Biochemist: A phenylalanine sits at the end of a target helix, beside a loop tyrosine, in the site we are discussing on NADH-quinone oxidoreductase subunit E from Candidatus Tectomicrobia.

The target sequence is: MAVELSRESREQIEQLIERYPTRRAVMLPALHIVTKEFQLLDDDVCQAVADVLQLPMVDVKGVATFYDMFPTEPRGKHQLLVCINLPCALNGGRRVLRYLEGKLGIQAGETTPDGRCTLKGLECLAACDRAPMMYVNEDLHGELTEDKLDQLLGGLT

The starting 91-residue minibinder is: GEEELEFLKEIFENDYEMFEMLRRKAEKNPANPERAFRYMKNLLEDDRKYLEQFERAGLDSEEARELKEEIEELIEEIEEMLEIIEEMMRR

The predicted pose of the binder on its target:
Amino acid sequence: MAVELSRESREQIEQLIERYPTRRAVMLPALHIVTKEFQLLDDDVCQAVADVLQLPMVDVKGVATFYDMFPTEPRGKHQLLVCINLPCALNGGRRVLRYLEGKLGIQAGETTPDGRCTLKGLECLAACDRAPMMYVNEDLHGELTEDKLDQLLGGLT
Amino acid sequence: GEEELEFLKEIFENDYEMFEMLRRKAEKNPANPERAFRYMKNLLEDDRKYLEQFERAGLDSEEARELKEEIEELIEEIEEMLEIIEEMMRR
């Protein structure tokens, strides 16, 4: 039941706490750090983050569930989060999503039958000036073409 | 020094990303803006403290002055968006 953050993740978060103006300001960076370590931010992971930040667990979970990029529900081994915010959608984001649906044999919101990939549309990517964009796990990729998409998919294990 | 400036840039980039996410969430879900409002108020409070830290650091390069202006602009954008969200909540 108890989850411990790795020493590396804990130390990264603690270093941010020393330099950020408040512990609350570290929330989003801390969630990004632990997302790299854990594939699912369940209550035990959120509690571990809350312990390091010295904030209520409900506040950590509230932030984690509010933003679309954090995996608070069981998902495939890899997450493909395509930006469909209006500017990205106008610049080919929906085309990227359809291409991936065809390539993976699933629809957005689904996980491949072998459990390797979850595909999802996402509205909370920041700078859309590099559209079309997608997160592959926690890595942001922009200016996506079919060739780049094939390369990214081929690199997944 | 330059290491302090790089760290302050990182904080600004994180906070700008948070603001953009909160703004988009509020715009996409205008019927239920209360969480976006609360998180944006927290961001404003943090950014005001961040500006105080920036001023105490005493950085005076051109790059530092540009970053300070960006932080001040972000604070103004947050204040404006909070007024918009507050209006949504009165409905």

Structural biologist: Binder helix 1 runs past target Y20, L28, F66 and Y67, while helix 2 meets T22, R24 and F66. Every structure and outcome here is computed, with nothing measured. Each step alters the incumbent, the best binder so far.

Biochemist: Does F7W with E10V tend to improve or spoil binding?

Structural biologist: It tends to spoil predicted binding. Binder F7 packs against target R19 and Y20, while E10 has no steady partner. The variant cannot be placed reliably; tryptophan may be too bulky.

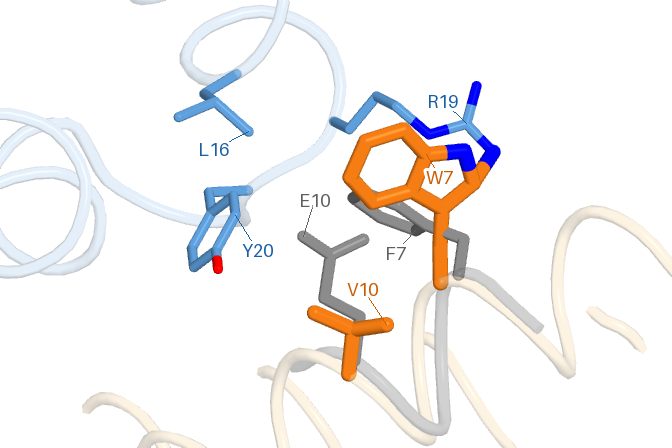
F7W and E10V near target L16, R19 and Y20, with old side chains gray, new ones orange and target residues blue. In every panel, a dashed line is a polar contact in that particular model; a bond that most other predictions lack is treated as absent in the text.

Biochemist: Should I prioritize K28Y with R35H?

Structural biologist: No, predicted binding falls. Binder K28 touches target E123, and R35 hydrogen-bonds to G62's backbone and lies against F66. Two flexible cations become rings, and no dependable pose emerges.

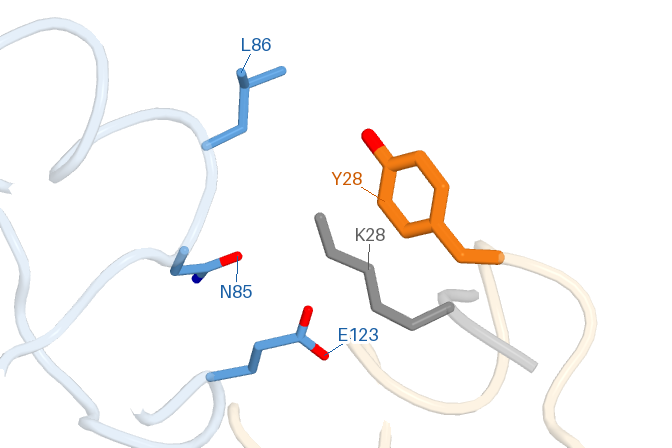
K28Y overlaid on the incumbent's pose, near target N85 and E123.

Biochemist: Would M21N, R35L, Y39F and N42Q strengthen binding?

Structural biologist: No, it is expected to weaken, and the pose is uncertain. Binder M21 packs against target Y67, M69 and C124, a greasy patch for asparagine. Y39F also removes the hydroxyl available to the G62 and V63 backbone.

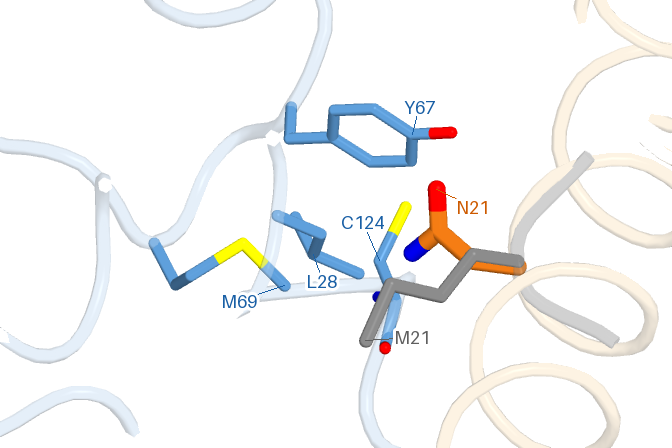
M21N overlaid near target Y67, M69 and C124.

Biochemist: Would M21Y bind less well than the incumbent?

Structural biologist: Yes, less well in the prediction. A rigid ring replaces the pliable methionine beside target Y67, but without a trustworthy pose the cause is unclear.

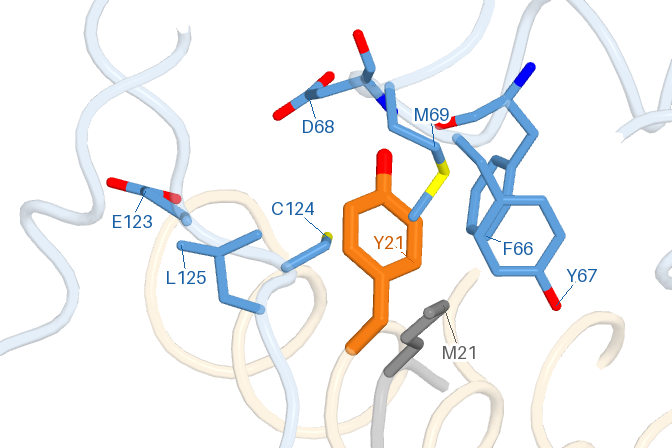
M21Y overlaid near target Y67, M69 and C124.

Biochemist: If M21Y and F54V were the only differences, would binding remain the same?

Structural biologist: No, predicted binding increases, and both are kept. Binder Y21 packs against target F66, Y67 and M69, hydrogen-bonding to D68 and the F66 and D68 backbone. F54V makes the difference from the previous step, yet position 54 has no steady target contact. Perhaps it lets the helices settle differently.

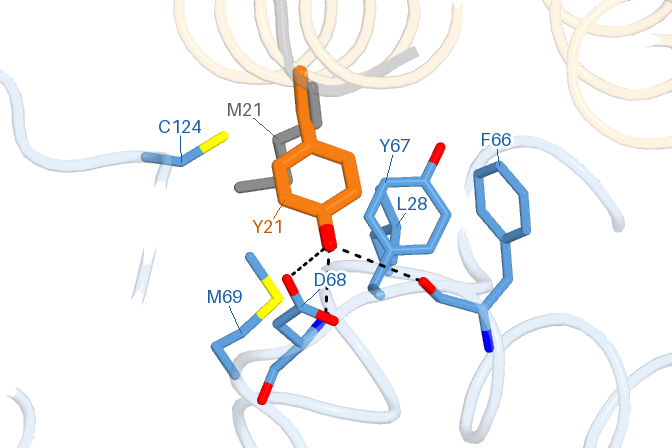
M21Y near target F66, Y67, D68 and M69.

Biochemist: Do L22E and N42S help or harm?

Structural biologist: They harm predicted binding badly, leaving no reliable pose. Binder L22 lies against target F66 and Y67, and N42 against R24. Burying a charge against those rings is plausibly costly.

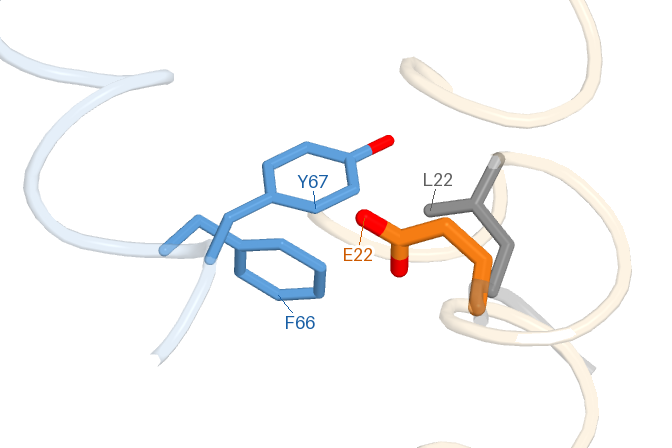
L22E overlaid near target F66 and Y67.

Biochemist: Is E4Q with Y39Q worth prioritizing?

Structural biologist: No, computed binding falls sharply, with no convincing placement. Binder E4 only grazes target R19, so I suspect Y39, which both hydrogen-bonds to backbone and packs against V63 and F66. Glutamine lacks its broad ring.

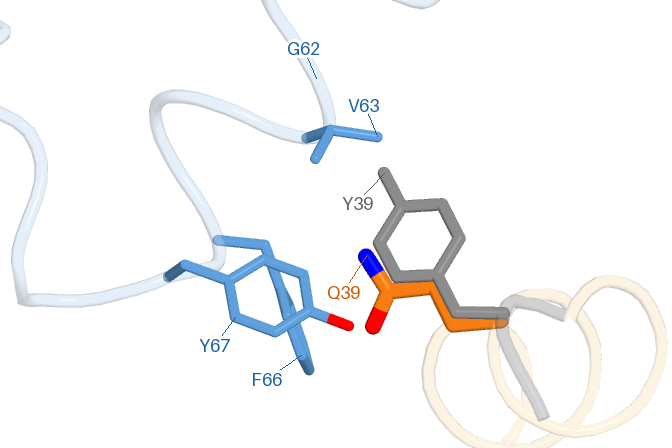
Y39Q overlaid near target G62, V63 and F66.

Biochemist: With F7W and Q53P, would binding get stronger?

Structural biologist: No, it is predicted to weaken greatly, and the pose is unresolved. Tryptophan may crowd target L16, R19 and Y20. Proline removes binder Q53's hydrogen bond to R19's backbone and could kink helix 2.

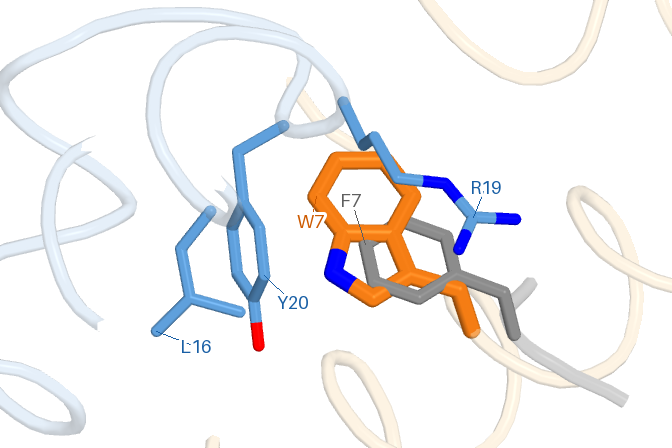
F7W overlaid near target L16, R19 and Y20.

Biochemist: Would the M18E variant bind less well?

Structural biologist: No, it is predicted to bind far better and becomes the incumbent. Glutamate keeps methionine's packing against target L28 and adds a hydrogen bond to Y67, apparently suiting both neighbours. Binder K28 also gains a salt bridge to E123.

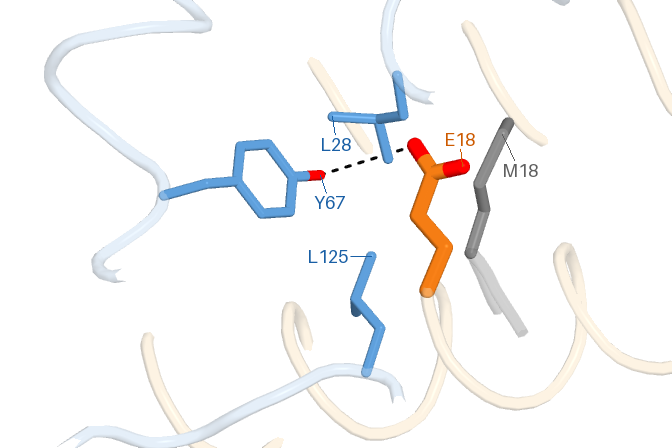
M18E near target L28 and Y67.

Biochemist: Would Y21E, L22Q, D46E and K49Q leave binding unchanged?

Structural biologist: No, modelled binding decreases steeply, without a credible pose. Target F66 loses two hydrophobic partners, and lengthening binder D46 may upset its bonds to T22 and R24. Their effects cannot be separated.

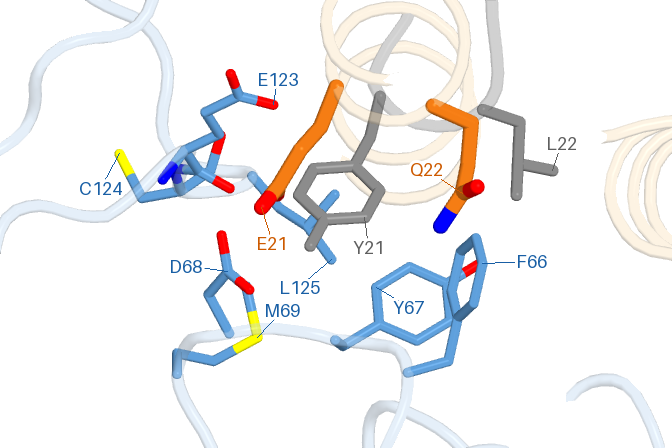
Y21E and L22Q overlaid near target F66 and Y67.

Biochemist: Do E3A, F7Y, E17M and L22N improve or spoil binding?

Structural biologist: They spoil it severely in the prediction, and placement is uncertain. Binder E3 can no longer form its salt bridge to target R19, and L22's hydrophobic contact with F66 again gives way to a polar group. Either might matter.

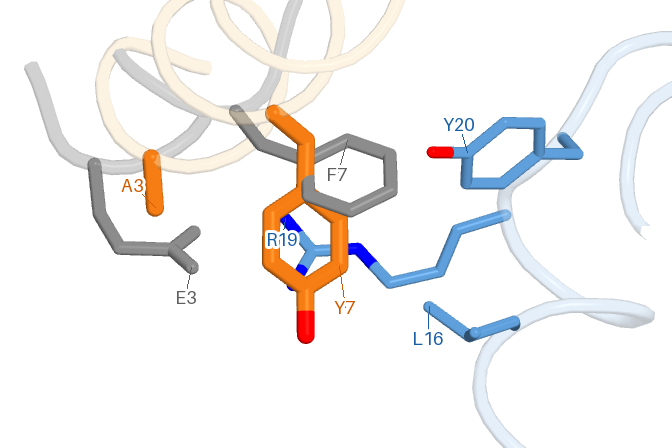
F7Y and E3A overlaid near target R19 and Y20.

Biochemist: Should F7A with Y50L be a priority?

Structural biologist: No, expected binding falls. Alanine still touches target R19 but loses Y20, and leucine only brushes P21, where tyrosine packed. Thinner coverage of this loop probably explains it.

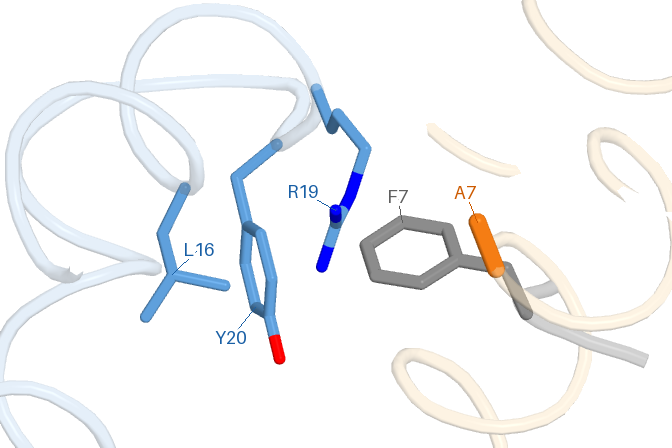
F7A near target R19 and Y20.

Biochemist: If the binder carried R35F and K49L, would it bind more strongly?

Structural biologist: No, more weakly, by prediction. Phenylalanine keeps contact with target F66 but gives up arginine's hydrogen bonds to G62 and T65. Leucine scarcely reaches T22, where lysine packed.

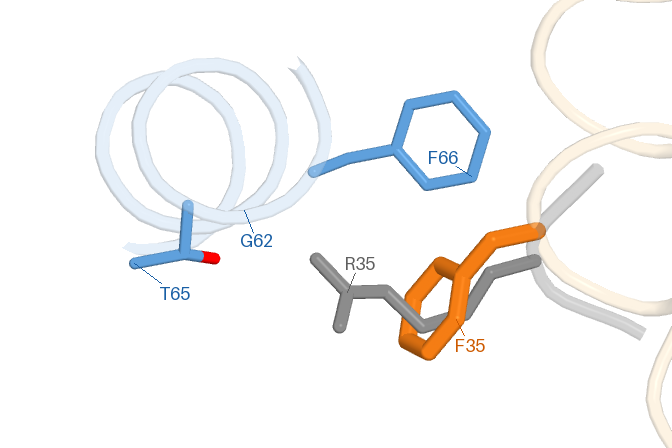
R35F near target G62, T65 and F66.

Biochemist: Would E17F with E20D bind less well than the incumbent?

Structural biologist: No, better in the model, so both carry forward. Binder position 17 trades contact with target L125 for ring packing against M69, and D20 gains a hydrogen bond to A127's backbone. These seem to outweigh losing the binder's E18 hydrogen bond and K28 salt bridge.

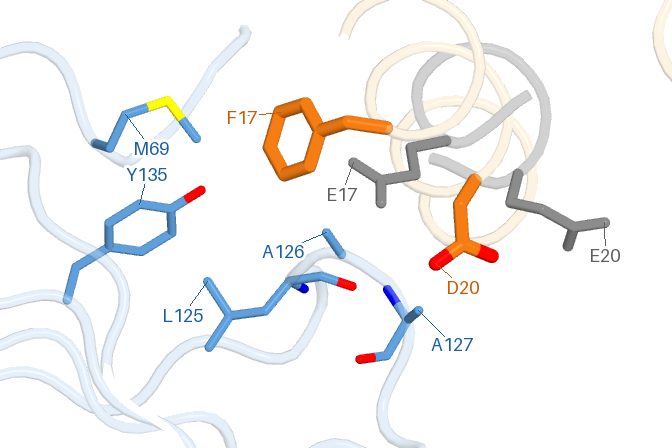
E17F and E20D near target M69, L125 and A127.

Biochemist: With D15A, R35M, A36S and Q53M, would binding stay the same?

Structural biologist: No, predicted binding increases, and all four are kept. Binder M35 retains packing against target F66 without arginine's hydrogen bond, while M53 exchanges a bond to R19's backbone for packing against P21. Positions 15 and 36 make little or no contact. The extra hydrophobic packing may help, but no substitution is isolated.

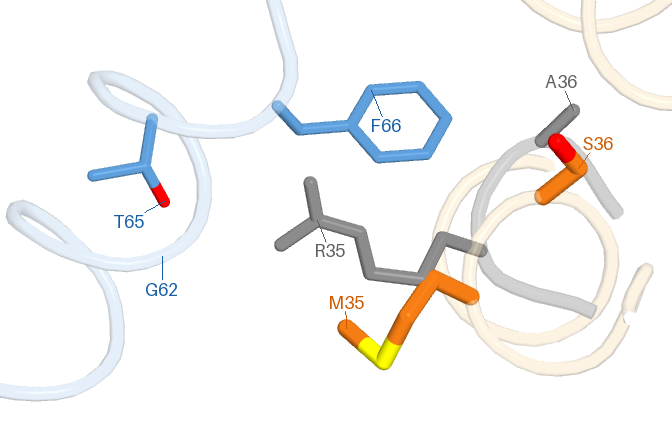
R35M and A36S near target G62 and F66.

Biochemist: Which way do I11L, Y21H, R38N and Y50G tend to move binding?

Structural biologist: Far downward in the prediction, with no secure pose. Histidine may not reach binder Y21's partners around target D68, and glycine strips packing from P21 while possibly loosening helix 2.

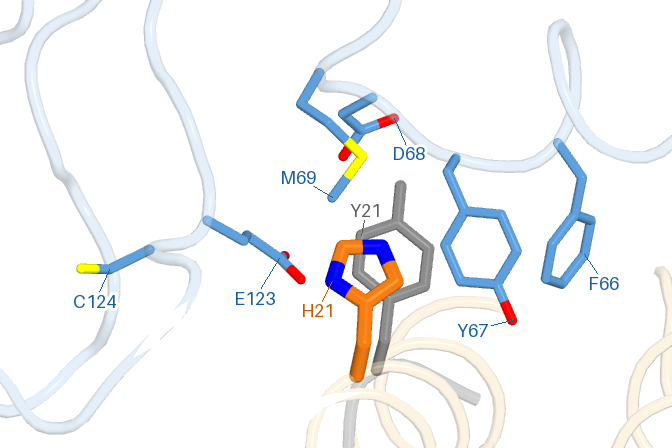
Y21H overlaid near target F66, Y67 and D68.

Biochemist: Should I prioritize E3D, Y21S, E45I and K49R?

Structural biologist: No, predicted binding falls heavily. Serine touches only target Y67, losing the tyrosine's hydrogen bonds and other packing. Isoleucine forfeits binder E45's salt bridge to target R24. Positions 3 and 49 keep their contacts, so those losses are the likelier causes.

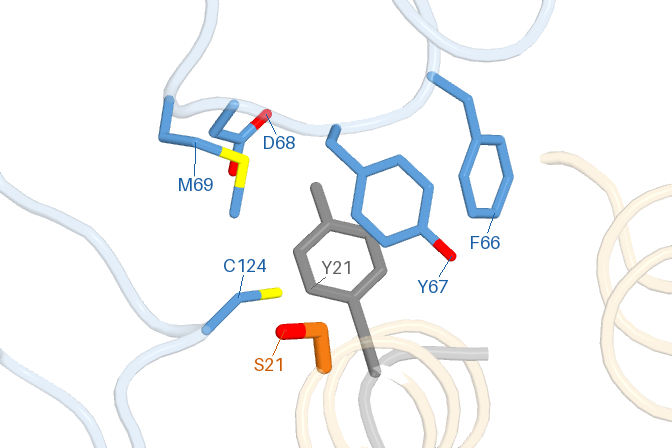
Y21S near target F66, Y67 and D68.

Biochemist: Would F7S with K28R strengthen binding?

Structural biologist: No, predicted binding stays about the same, and the incumbent stands. Serine trades packing against target L16, R19 and Y20 for a hydrogen bond to R19, which binder E10 now salt-bridges, perhaps compensating. Arginine still touches E123, without lysine's salt bridge.

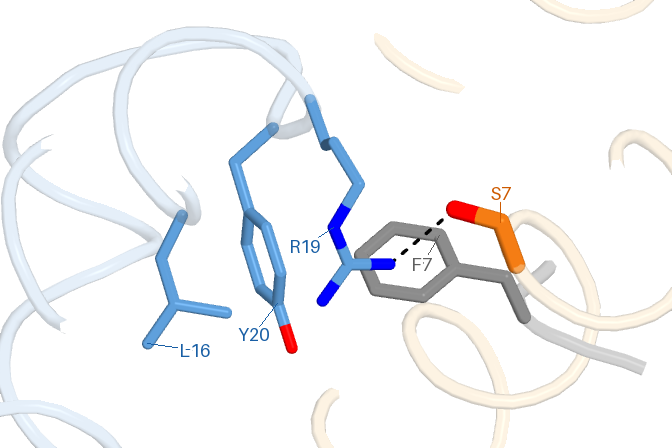
F7S near target L16, R19 and Y20.

Biochemist: Which design is best overall?

Structural biologist: The one carrying D15A, E17F, M18E, E20D, M21Y, R35M, A36S, Q53M and F54V. It has a confidently modelled interface and is predicted to bind far better than the start.

Its sequence is: GEEELEFLKEIFENAYFEFDYLRRKAEKNPANPEMSFRYMKNLLEDDRKYLEMVERAGLDSEEARELKEEIEELIEEIEEMLEIIEEMMRR

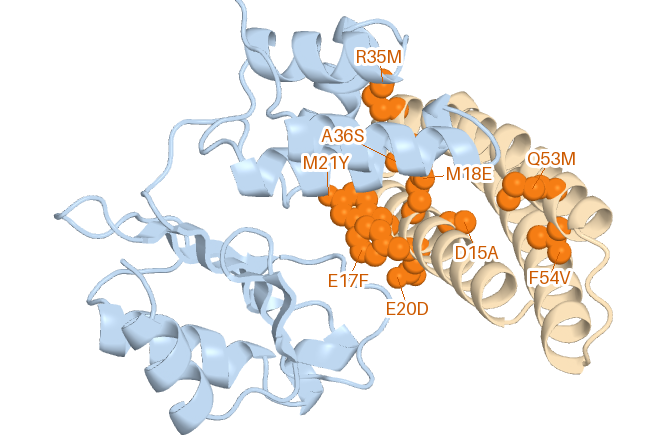
The final complex, with target pale blue, binder pale orange and side chains that differ from the start as orange spheres.

Biochemist: What does this target want from a binder?

Structural biologist: The predictions favor hydrophobic cover around target F66, Y67 and M69, supplied by binder F17, Y21, L22, M35 and Y39. The two tyrosines also hydrogen-bond to backbone, though Y21 pays off only alongside F54V. Glutamate at 18, beside target L28 and Y67, is the clearest single gain.

Around that patch, they favor complementary charges: binder E45 and D46 for target R24, and binder K25 and K28 for D68 and E123. Binder F7, I11, Y50 and M53 cover target Y20 and P21, although position 7 tolerates serine in one combination.

Judging mostly from combined substitutions, they disfavor tryptophan at 7, polar replacements at 22, smaller side chains at 21, losing tyrosine at 39, and proline or glycine within helix 2.